# Minibinder mutations against a DUF5615 domain-containing protein

Target, a DUF5615 domain-containing protein from Lewinellaceae: MKFLVDTQLPFKLAVALRRMGFEASHTTDYKNGHLLDDEKIREIAIENQQVIITKDADFFNAYILFGAPPKVLYLTFGNISNKALLTYFQDHFEAIYDLFDADSEIIELSRAGYADRTLST

Starting binder: QLAESIRLILRAAGMSEAQIERFERAFERARRDSRNREALRREQRGARRMFEAKGLERGFERLERLLARL

The predicted pose of the binder on its target:
């Protein structure tokens, strides 16, 4: 299972995920990746079978309207330091990975914890 | 639950809260009494036109599948 870290999140998050043994990239790994709009990022994630990691509500809304693919890890922390963000991922990402592996399609991460937001169809 | 999924789809498509409330009222009345299903079909046709005007036909199909569970 592969992950794509959105432009608004730090590149260090993709590095940390790789150090933990997961396949992860950042949008800036693509040519002119910082200029990609949300539709293009979704197309890339679909083509490469990637779960999008993002704090942008547009990816949440696209999941609501169109479903997976792509699957979405949606962050609603608000203002959070890179250190706190990386610590949270180090502590919890294996459990989140297991939810996606068990067919969850969208998971919300907040300061209160994580929640499966997959729509029943 | 089914009603919450419907609300989320309508909101994601850009419907106003007033439009969503009107749709929800028609849905609840149709759920309670099948004689009210024509009113829901009217709201559904209006939503389809809005979704189509925005290029959201796939999103409307998702809404239709949820409504068919009624």
């Amino acid at each position: 299972m592969k992950f794509l870290v959105d432009t608004q999140l730090p590149f260090k998050l993709a590095v940390a995920l790789r150090r933990m043994g997961f396949e992860a990239s950042h949008t800036t790994d693509y040519k002119n990746g910082h200029l990609l709009d949300d539709e293009k990022i979704r197309e890339i994630a679909i083509e490469n079978q990637q779960v999008i990691i993002t704090k942008d509500a547009d990816f949440f809304n696209a999941y609501i309207l169109f479903g997976a693919p792509p699957k979405v890890l949606y962050l609603t922390f608000g203002n959070i330091s890179n250190k706190a963000l990386l610590t949270y991922f180090q502590d919890h990402f294996e459990a989140i990975y297991d939810l996606f592996d068990a067919d969850s399609e969208i998971i919300e991460l907040s300061r209160a914890g994580y929640a499966d937001r997959t729509l029943s169809t | 639950q089914l009603a919450e999924s419907i609300r989320l789809i309508l909101r994601a498509a850009g419907m106003s809260e007033a439009q969503i409330e009107r749709f929800e009222r028609a849905f609840e009345r149709a759920r309670r009494d099948s004689r009210n299903r024509e009113a829901l079909r009217r709201e559904q046709r209006g939503a389809r036109r809005m979704f189509e005007a925005k290029g959201l036909e796939r999103g409307f199909e998702r809404l239709e599948r949820l409504l068919a569970r009624l």

All structures and binding outcomes here were predicted by computation, not measured.

## Mutant 1: Q44->R

Binder Q44, in helix 3, had no consistent contact with the target. Q44->R left predicted binding essentially unchanged, so the starting design remained the baseline. Arginine found no partner either, probably because the position lay away from the interface.

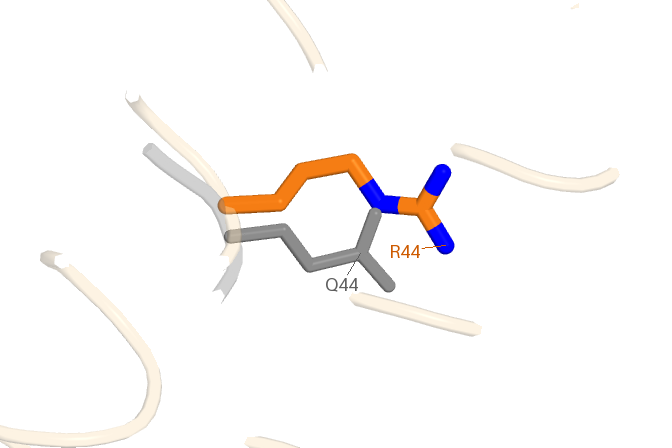
Q44->R, with the old side chain gray and the new one orange; target residues, blue in close-ups, are too distant to appear. These views use one predicted model apiece and draw its polar contacts as dashes; the text counts only contacts that most of the models share.

## Mutant 2: A13->K and R58->P

In helix 1, A13 grazed target L65; in helix 4, R58 lay against target F66 and hydrogen-bonded to its backbone. The double mutant was predicted to bind more weakly and was dropped. It could not be placed reliably on the target. Proline may have distorted helix 4, or lysine may have suited the nonpolar L65 poorly.

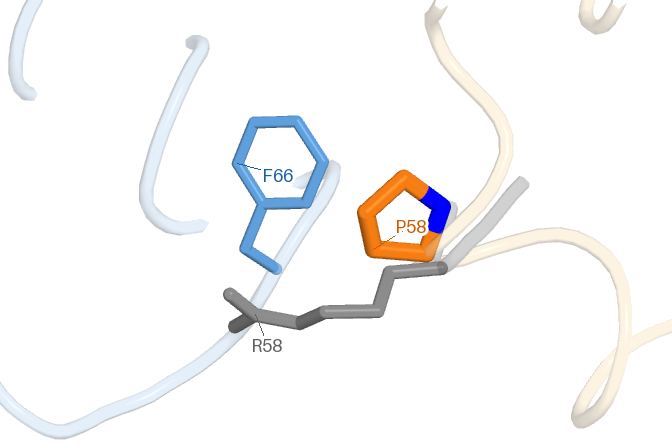
R58->P beside target F66, overlaid on the earlier design's pose.

## Mutant 3: L2->I

L2, at the start of binder helix 1, made no lasting target contact. With L2->I, computed binding stayed about level, and leucine was retained. Isoleucine also formed no steady contact, so its different branching presumably mattered little here.

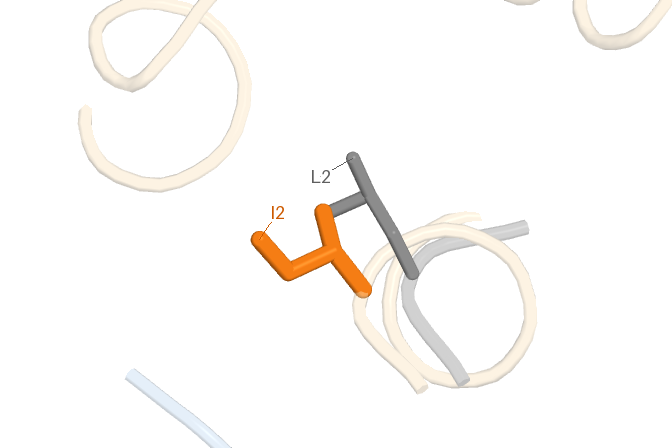
L2->I, with no target residue near enough to show.

## Mutant 4: L56->D

Binder L56, in helix 4, rested against target L65 and F66. L56->D came out behind in the prediction and was discarded. No dependable bound arrangement emerged, but a short, charged side chain would likely be costly to bury against these hydrophobic residues.

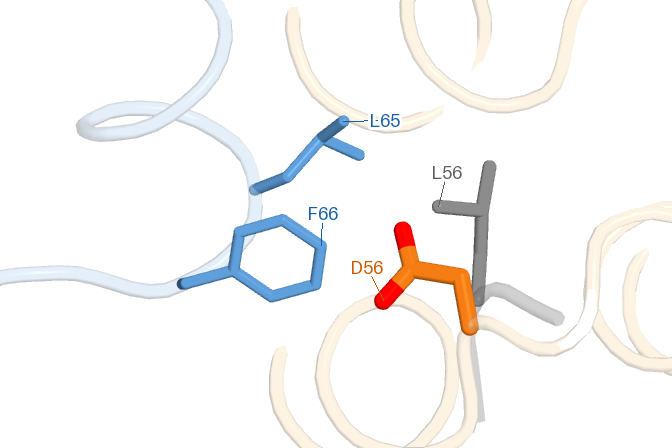
L56->D near target L65 and F66, superimposed on the earlier design's pose.

## Mutant 5: S5->V and A12->M

Along helix 1, S5 brushed target L119, while A12 sat against target N61, I64 and L65. Together, the mutations were expected to reduce affinity, and neither was kept. The new contacts were uncertain. Methionine may have been too long for the site, or losing serine's hydroxyl may have hurt.

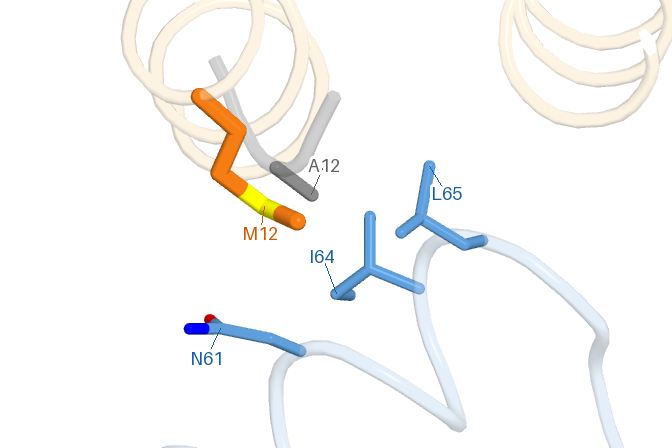
A12->M among target N61, I64 and L65.

## Mutant 6: G59->A

G59, in binder helix 4, made only glancing contact with target L65 and F66. Computed binding went up with G59->A, which entered the baseline. Alanine packed against target L65, and binder I9 gained contact with target L119. The added methyl probably filled a small gap, and may also have steadied the helix, since alanine favors helices more than glycine does.

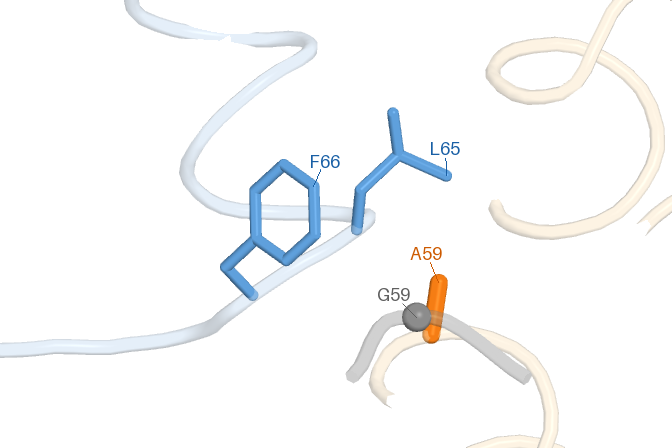
G59->A next to target L65 and F66.

## Mutant 7: L8->Q and R58->M

L8 in helix 1 contacted target I64, and R58 in helix 4 contacted target F66. This mutant fell behind the baseline in the prediction and was set aside. Its position on the target was unresolved. Glutamine's polar amide plausibly matched I64 less well than leucine, though removing the arginine could also have contributed.

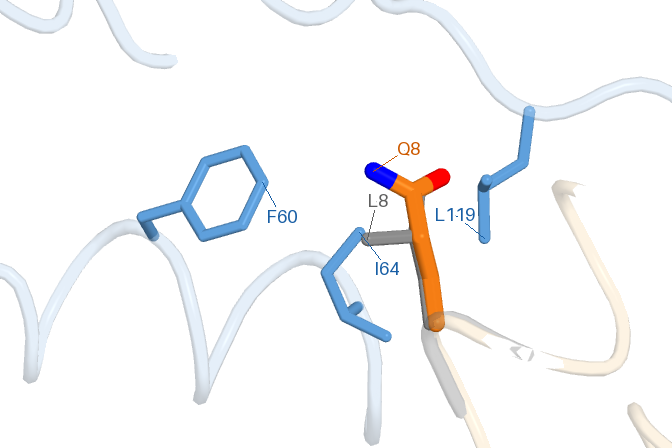
L8->Q with target F60, I64 and L119.

## Mutant 8: I9->V and A13->D

Within helix 1, I9 spanned target I64 and L119, and A13 lay at the edge of target L65. The pair was predicted to bind far more weakly, leaving the baseline in place. No reliable complex was obtained. Valine may have shortened a useful hydrophobic contact while aspartate brought charge to a nonpolar surface.

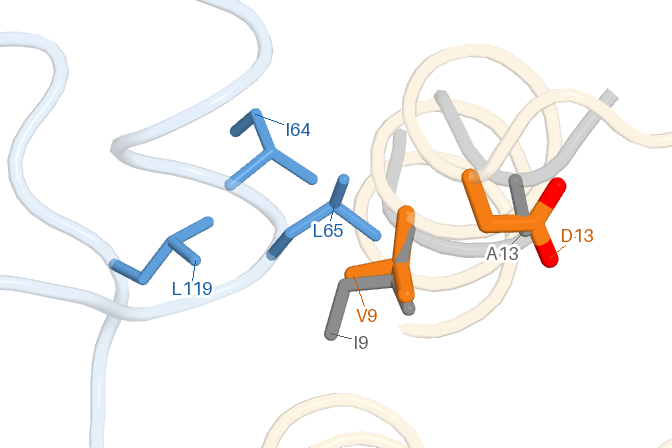
I9->V and A13->D facing target I64, L65 and L119.

## Mutant 9: A12->V

In the baseline, A12 of helix 1 touched target I64 and L65. A12->V made no appreciable difference to predicted affinity and was not adopted. Valine kept those contacts and reached target N61, suggesting room for a small branched side chain but little benefit from it alone.

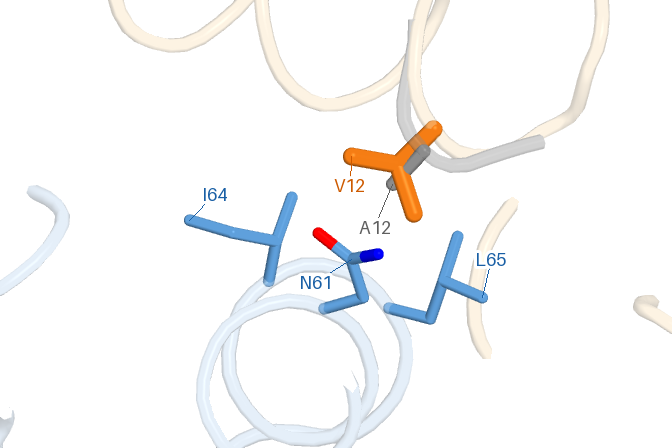
A12->V against target N61, I64 and L65.

## Mutant 10: L8->A and I9->L

These helix 1 neighbors both met target I64, with I9 also reaching target L119. Computed binding went down, and both mutations were dropped. The bound geometry was uncertain. Both replacements were nonpolar, so lost bulk at position 8 or altered shape at position 9 was a likely cause.

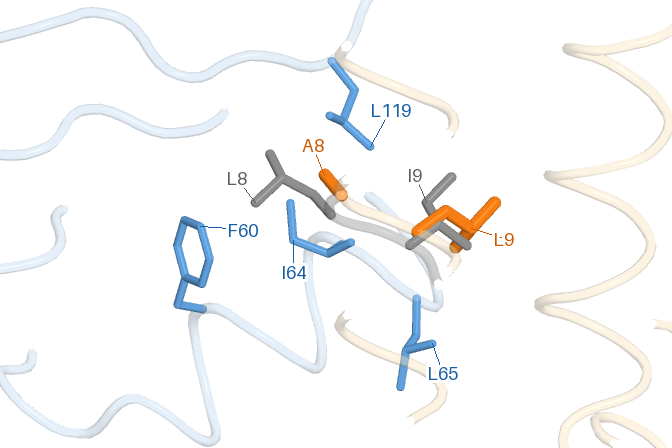
L8->A and I9->L near target F60, I64, L65 and L119.

## Mutant 11: L66->E

Binder L66, in helix 4, leaned on target T121. L66->E was expected to reduce affinity, so leucine stayed. The mutant had no well-defined placement, but charged glutamate probably could not replace leucine's nonpolar packing against the threonine.

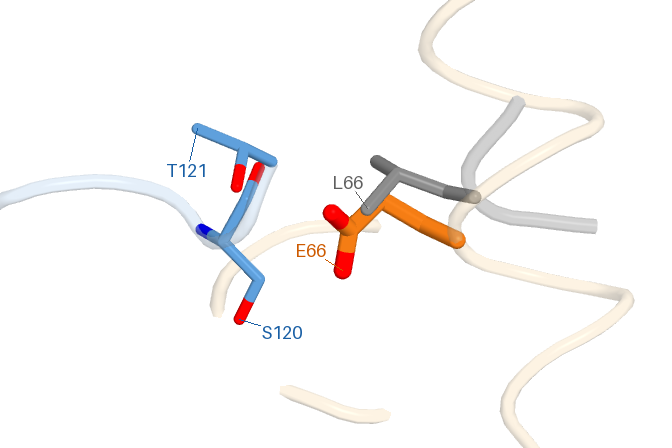
L66->E beside target S120 and T121.

## Mutant 12: S5->W and R62->T

S5 in helix 1 skimmed target L119 and S120. R62 in helix 4 hydrogen-bonded to the backbone of target I64 and lay against target F66. The mutant came out far behind in the prediction and was rejected. Its contacts could not be assigned. Threonine was probably too short to reproduce arginine's hydrogen bond, and tryptophan may have crowded the target loop.

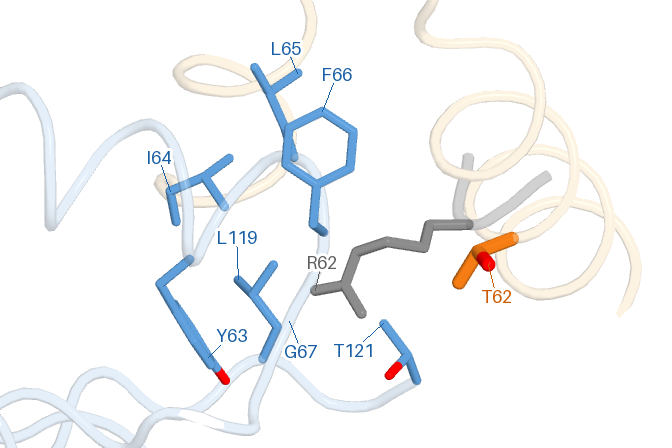
R62->T overlaid on the earlier design's pose, with target residues including I64, L65 and F66.

## Mutant 13: R58->D

Binder R58, in helix 4, lay alongside target F66. With aspartate there, the binder was predicted to bind more weakly, and the baseline held. No convincing bound structure resulted. Aspartate likely lacked the reach to cover the aromatic ring, and its negative charge would suit a ring face less well than arginine's positive one.

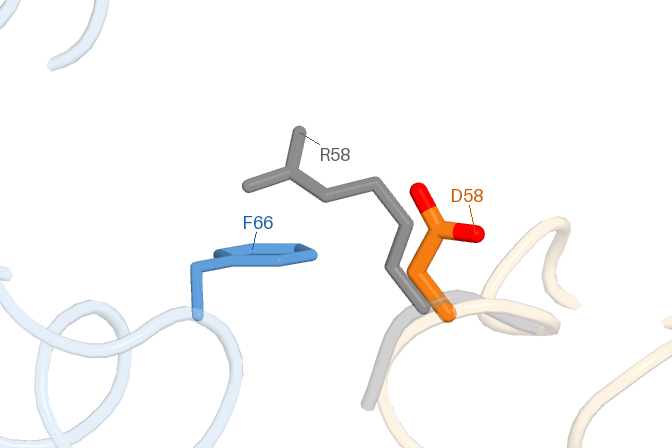
R58->D next to target F66.

## Mutant 14: Q1->S and S5->T

Q1, in the binder's N-terminal loop, had no stable target contact, and S5 in helix 1 only brushed target L119 and S120. The pair was expected to enhance affinity and joined G59->A in the baseline.

The backbone of binder S1 now hydrogen-bonded to target S120, while T5 packed against target L119 and hydrogen-bonded to the S120 backbone. Binder A59 also gained target F66. In exchange, binder L8 and I9 lost their packing against target I64 and L119 respectively, and binder R69 lost its hydrogen bond to the S120 backbone. Threonine's methyl and hydroxyl plausibly suited this partly nonpolar loop, although neither mutation was tested alone.

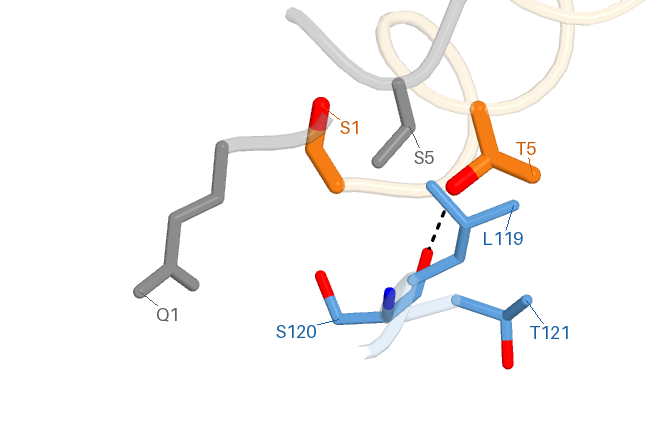
Q1->S and S5->T along target L119, S120 and T121.

## Mutant 15: L8->M and A12->V

On helix 1, L8 now only grazed target I64 and L119, while A12 still met target I64 and L65. This mutant was predicted to bind more tightly and became the baseline. M8 packed against both I64 and L119, and V12 added target N61. Because A12->V alone had been neutral, flexible methionine may have supplied the gain by closing a gap. That test used an earlier baseline, however, so valine could have contributed.

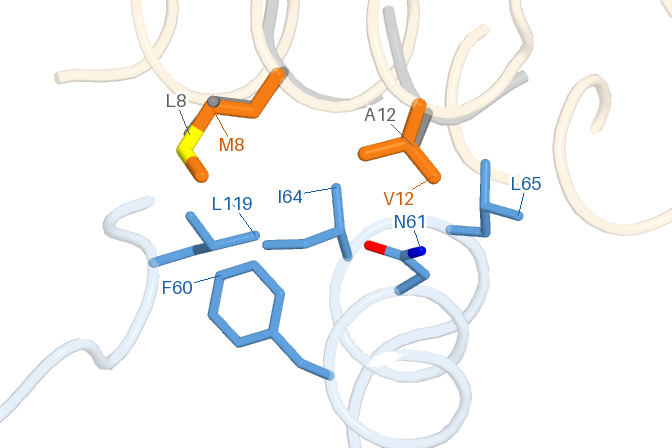
L8->M and A12->V with target F60, N61, I64, L65 and L119.

## Mutant 16: L2->W

By now, L2 in helix 1 lightly touched target S120. Computed binding went down with L2->W, which was not kept. Tryptophan merely skimmed target S120 and T121, and binder R69 lost its packing against T121. The bulky ring may have disturbed its surroundings without seating itself.

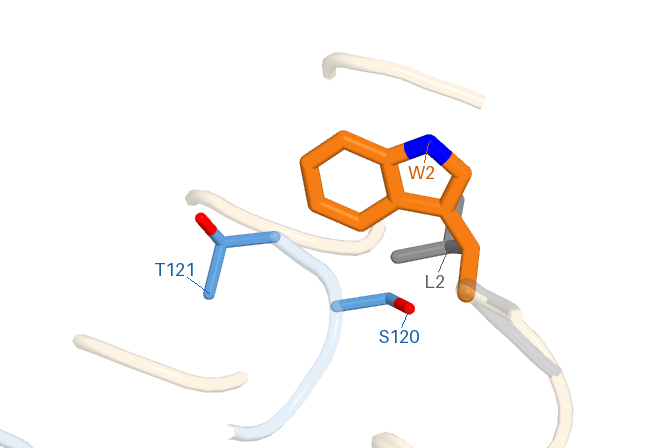
L2->W near target S120 and T121.

## Mutant 17: T5->H and L56->F

T5 in helix 1 contacted target L119 and hydrogen-bonded to the S120 backbone; L56 in helix 4 had only marginal contact with target L65 and F66. The mutations were expected to reduce affinity sharply and were discarded.

F56 packed against L65 and F66, and H5 retained L119 but lacked the hydrogen bond. Binder S1 also lost its bond to target S120, and binder L66 its packing against target T121. Histidine may have displaced the target loop, though phenylalanine could also have shifted the binder.

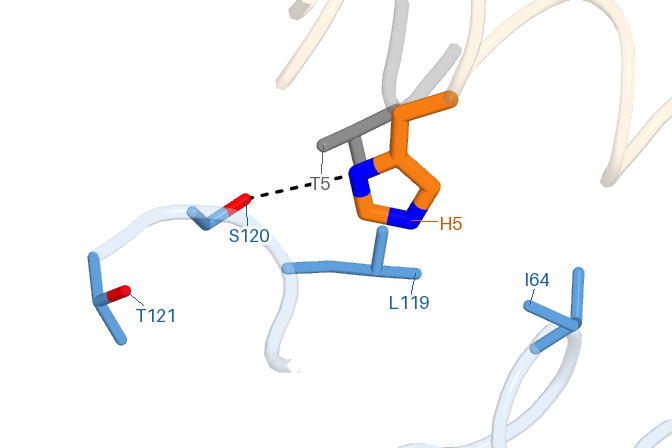
T5->H among target I64, L119, S120 and T121.

## Mutant 18: L2->I

Binder L2, in helix 1, still made only slight contact with target S120. L2->I came out ahead in the prediction and was carried forward. Isoleucine packed against target T121, while binder R69 lost its packing there. The same mutation had been neutral in the starting design, suggesting that intervening changes, perhaps Q1->S and S5->T, had brought this position within reach of the loop.

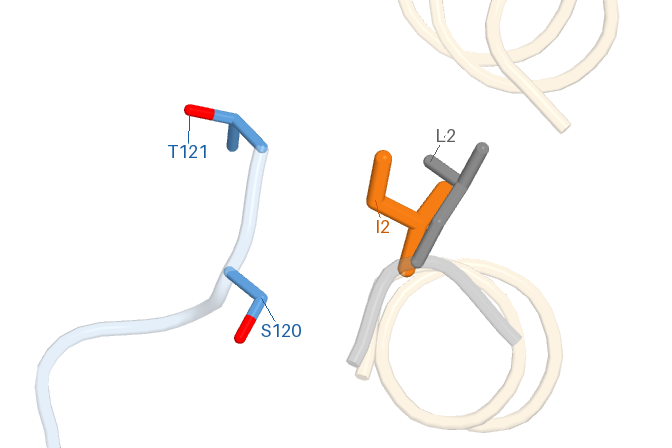
L2->I beside target S120 and T121.

## The design with Q1->S, L2->I, S5->T, L8->M, A12->V and G59->A

Mutant 18 was the best design overall. It was predicted to bind far more tightly than the starting binder, and its interface was modeled with confidence.

Final binder: SIAETIRMILRVAGMSEAQIERFERAFERARRDSRNREALRREQRGARRMFEAKGLERAFERLERLLARL

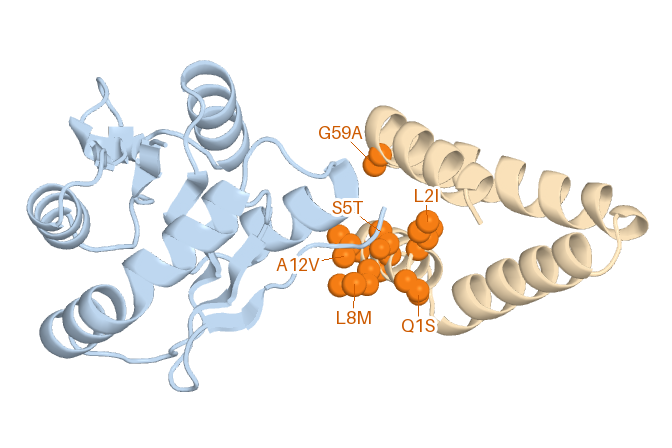
The whole final complex, with the target pale blue, the binder pale orange and side chains that differ from the start as orange spheres.

## What the predictions favored

The predictions favored a binder that covered the target's helical patch of I64, L65 and F66 while also holding its L119–T121 loop. At the patch, helix 1 supplied hydrophobic M8, I9 and compact V12. Helix 4 supplied a small alanine at 59 and long arginines at 58 and 62, all against target F66, with R62 also hydrogen-bonding to the backbone of target I64 and L65.

At the loop, the favored design combined small polar residues with aliphatic packing. Binder T5 and the backbone of S1 hydrogen-bonded to target S120, while T5 and M8 covered target L119. Binder I2 and L66 packed against target T121, whose backbone took a hydrogen bond from binder R69.

The clearest things to avoid were acidic residues at binder positions 56, 58 and 66 and tryptophan at 2, each of which lowered predicted binding alone. Aromatic residues at 5, a short or polar residue at 8, methionine at 12, charge at 13 and replacement of I9 or R62 appeared only in unfavorable pairs, so those warnings were less certain.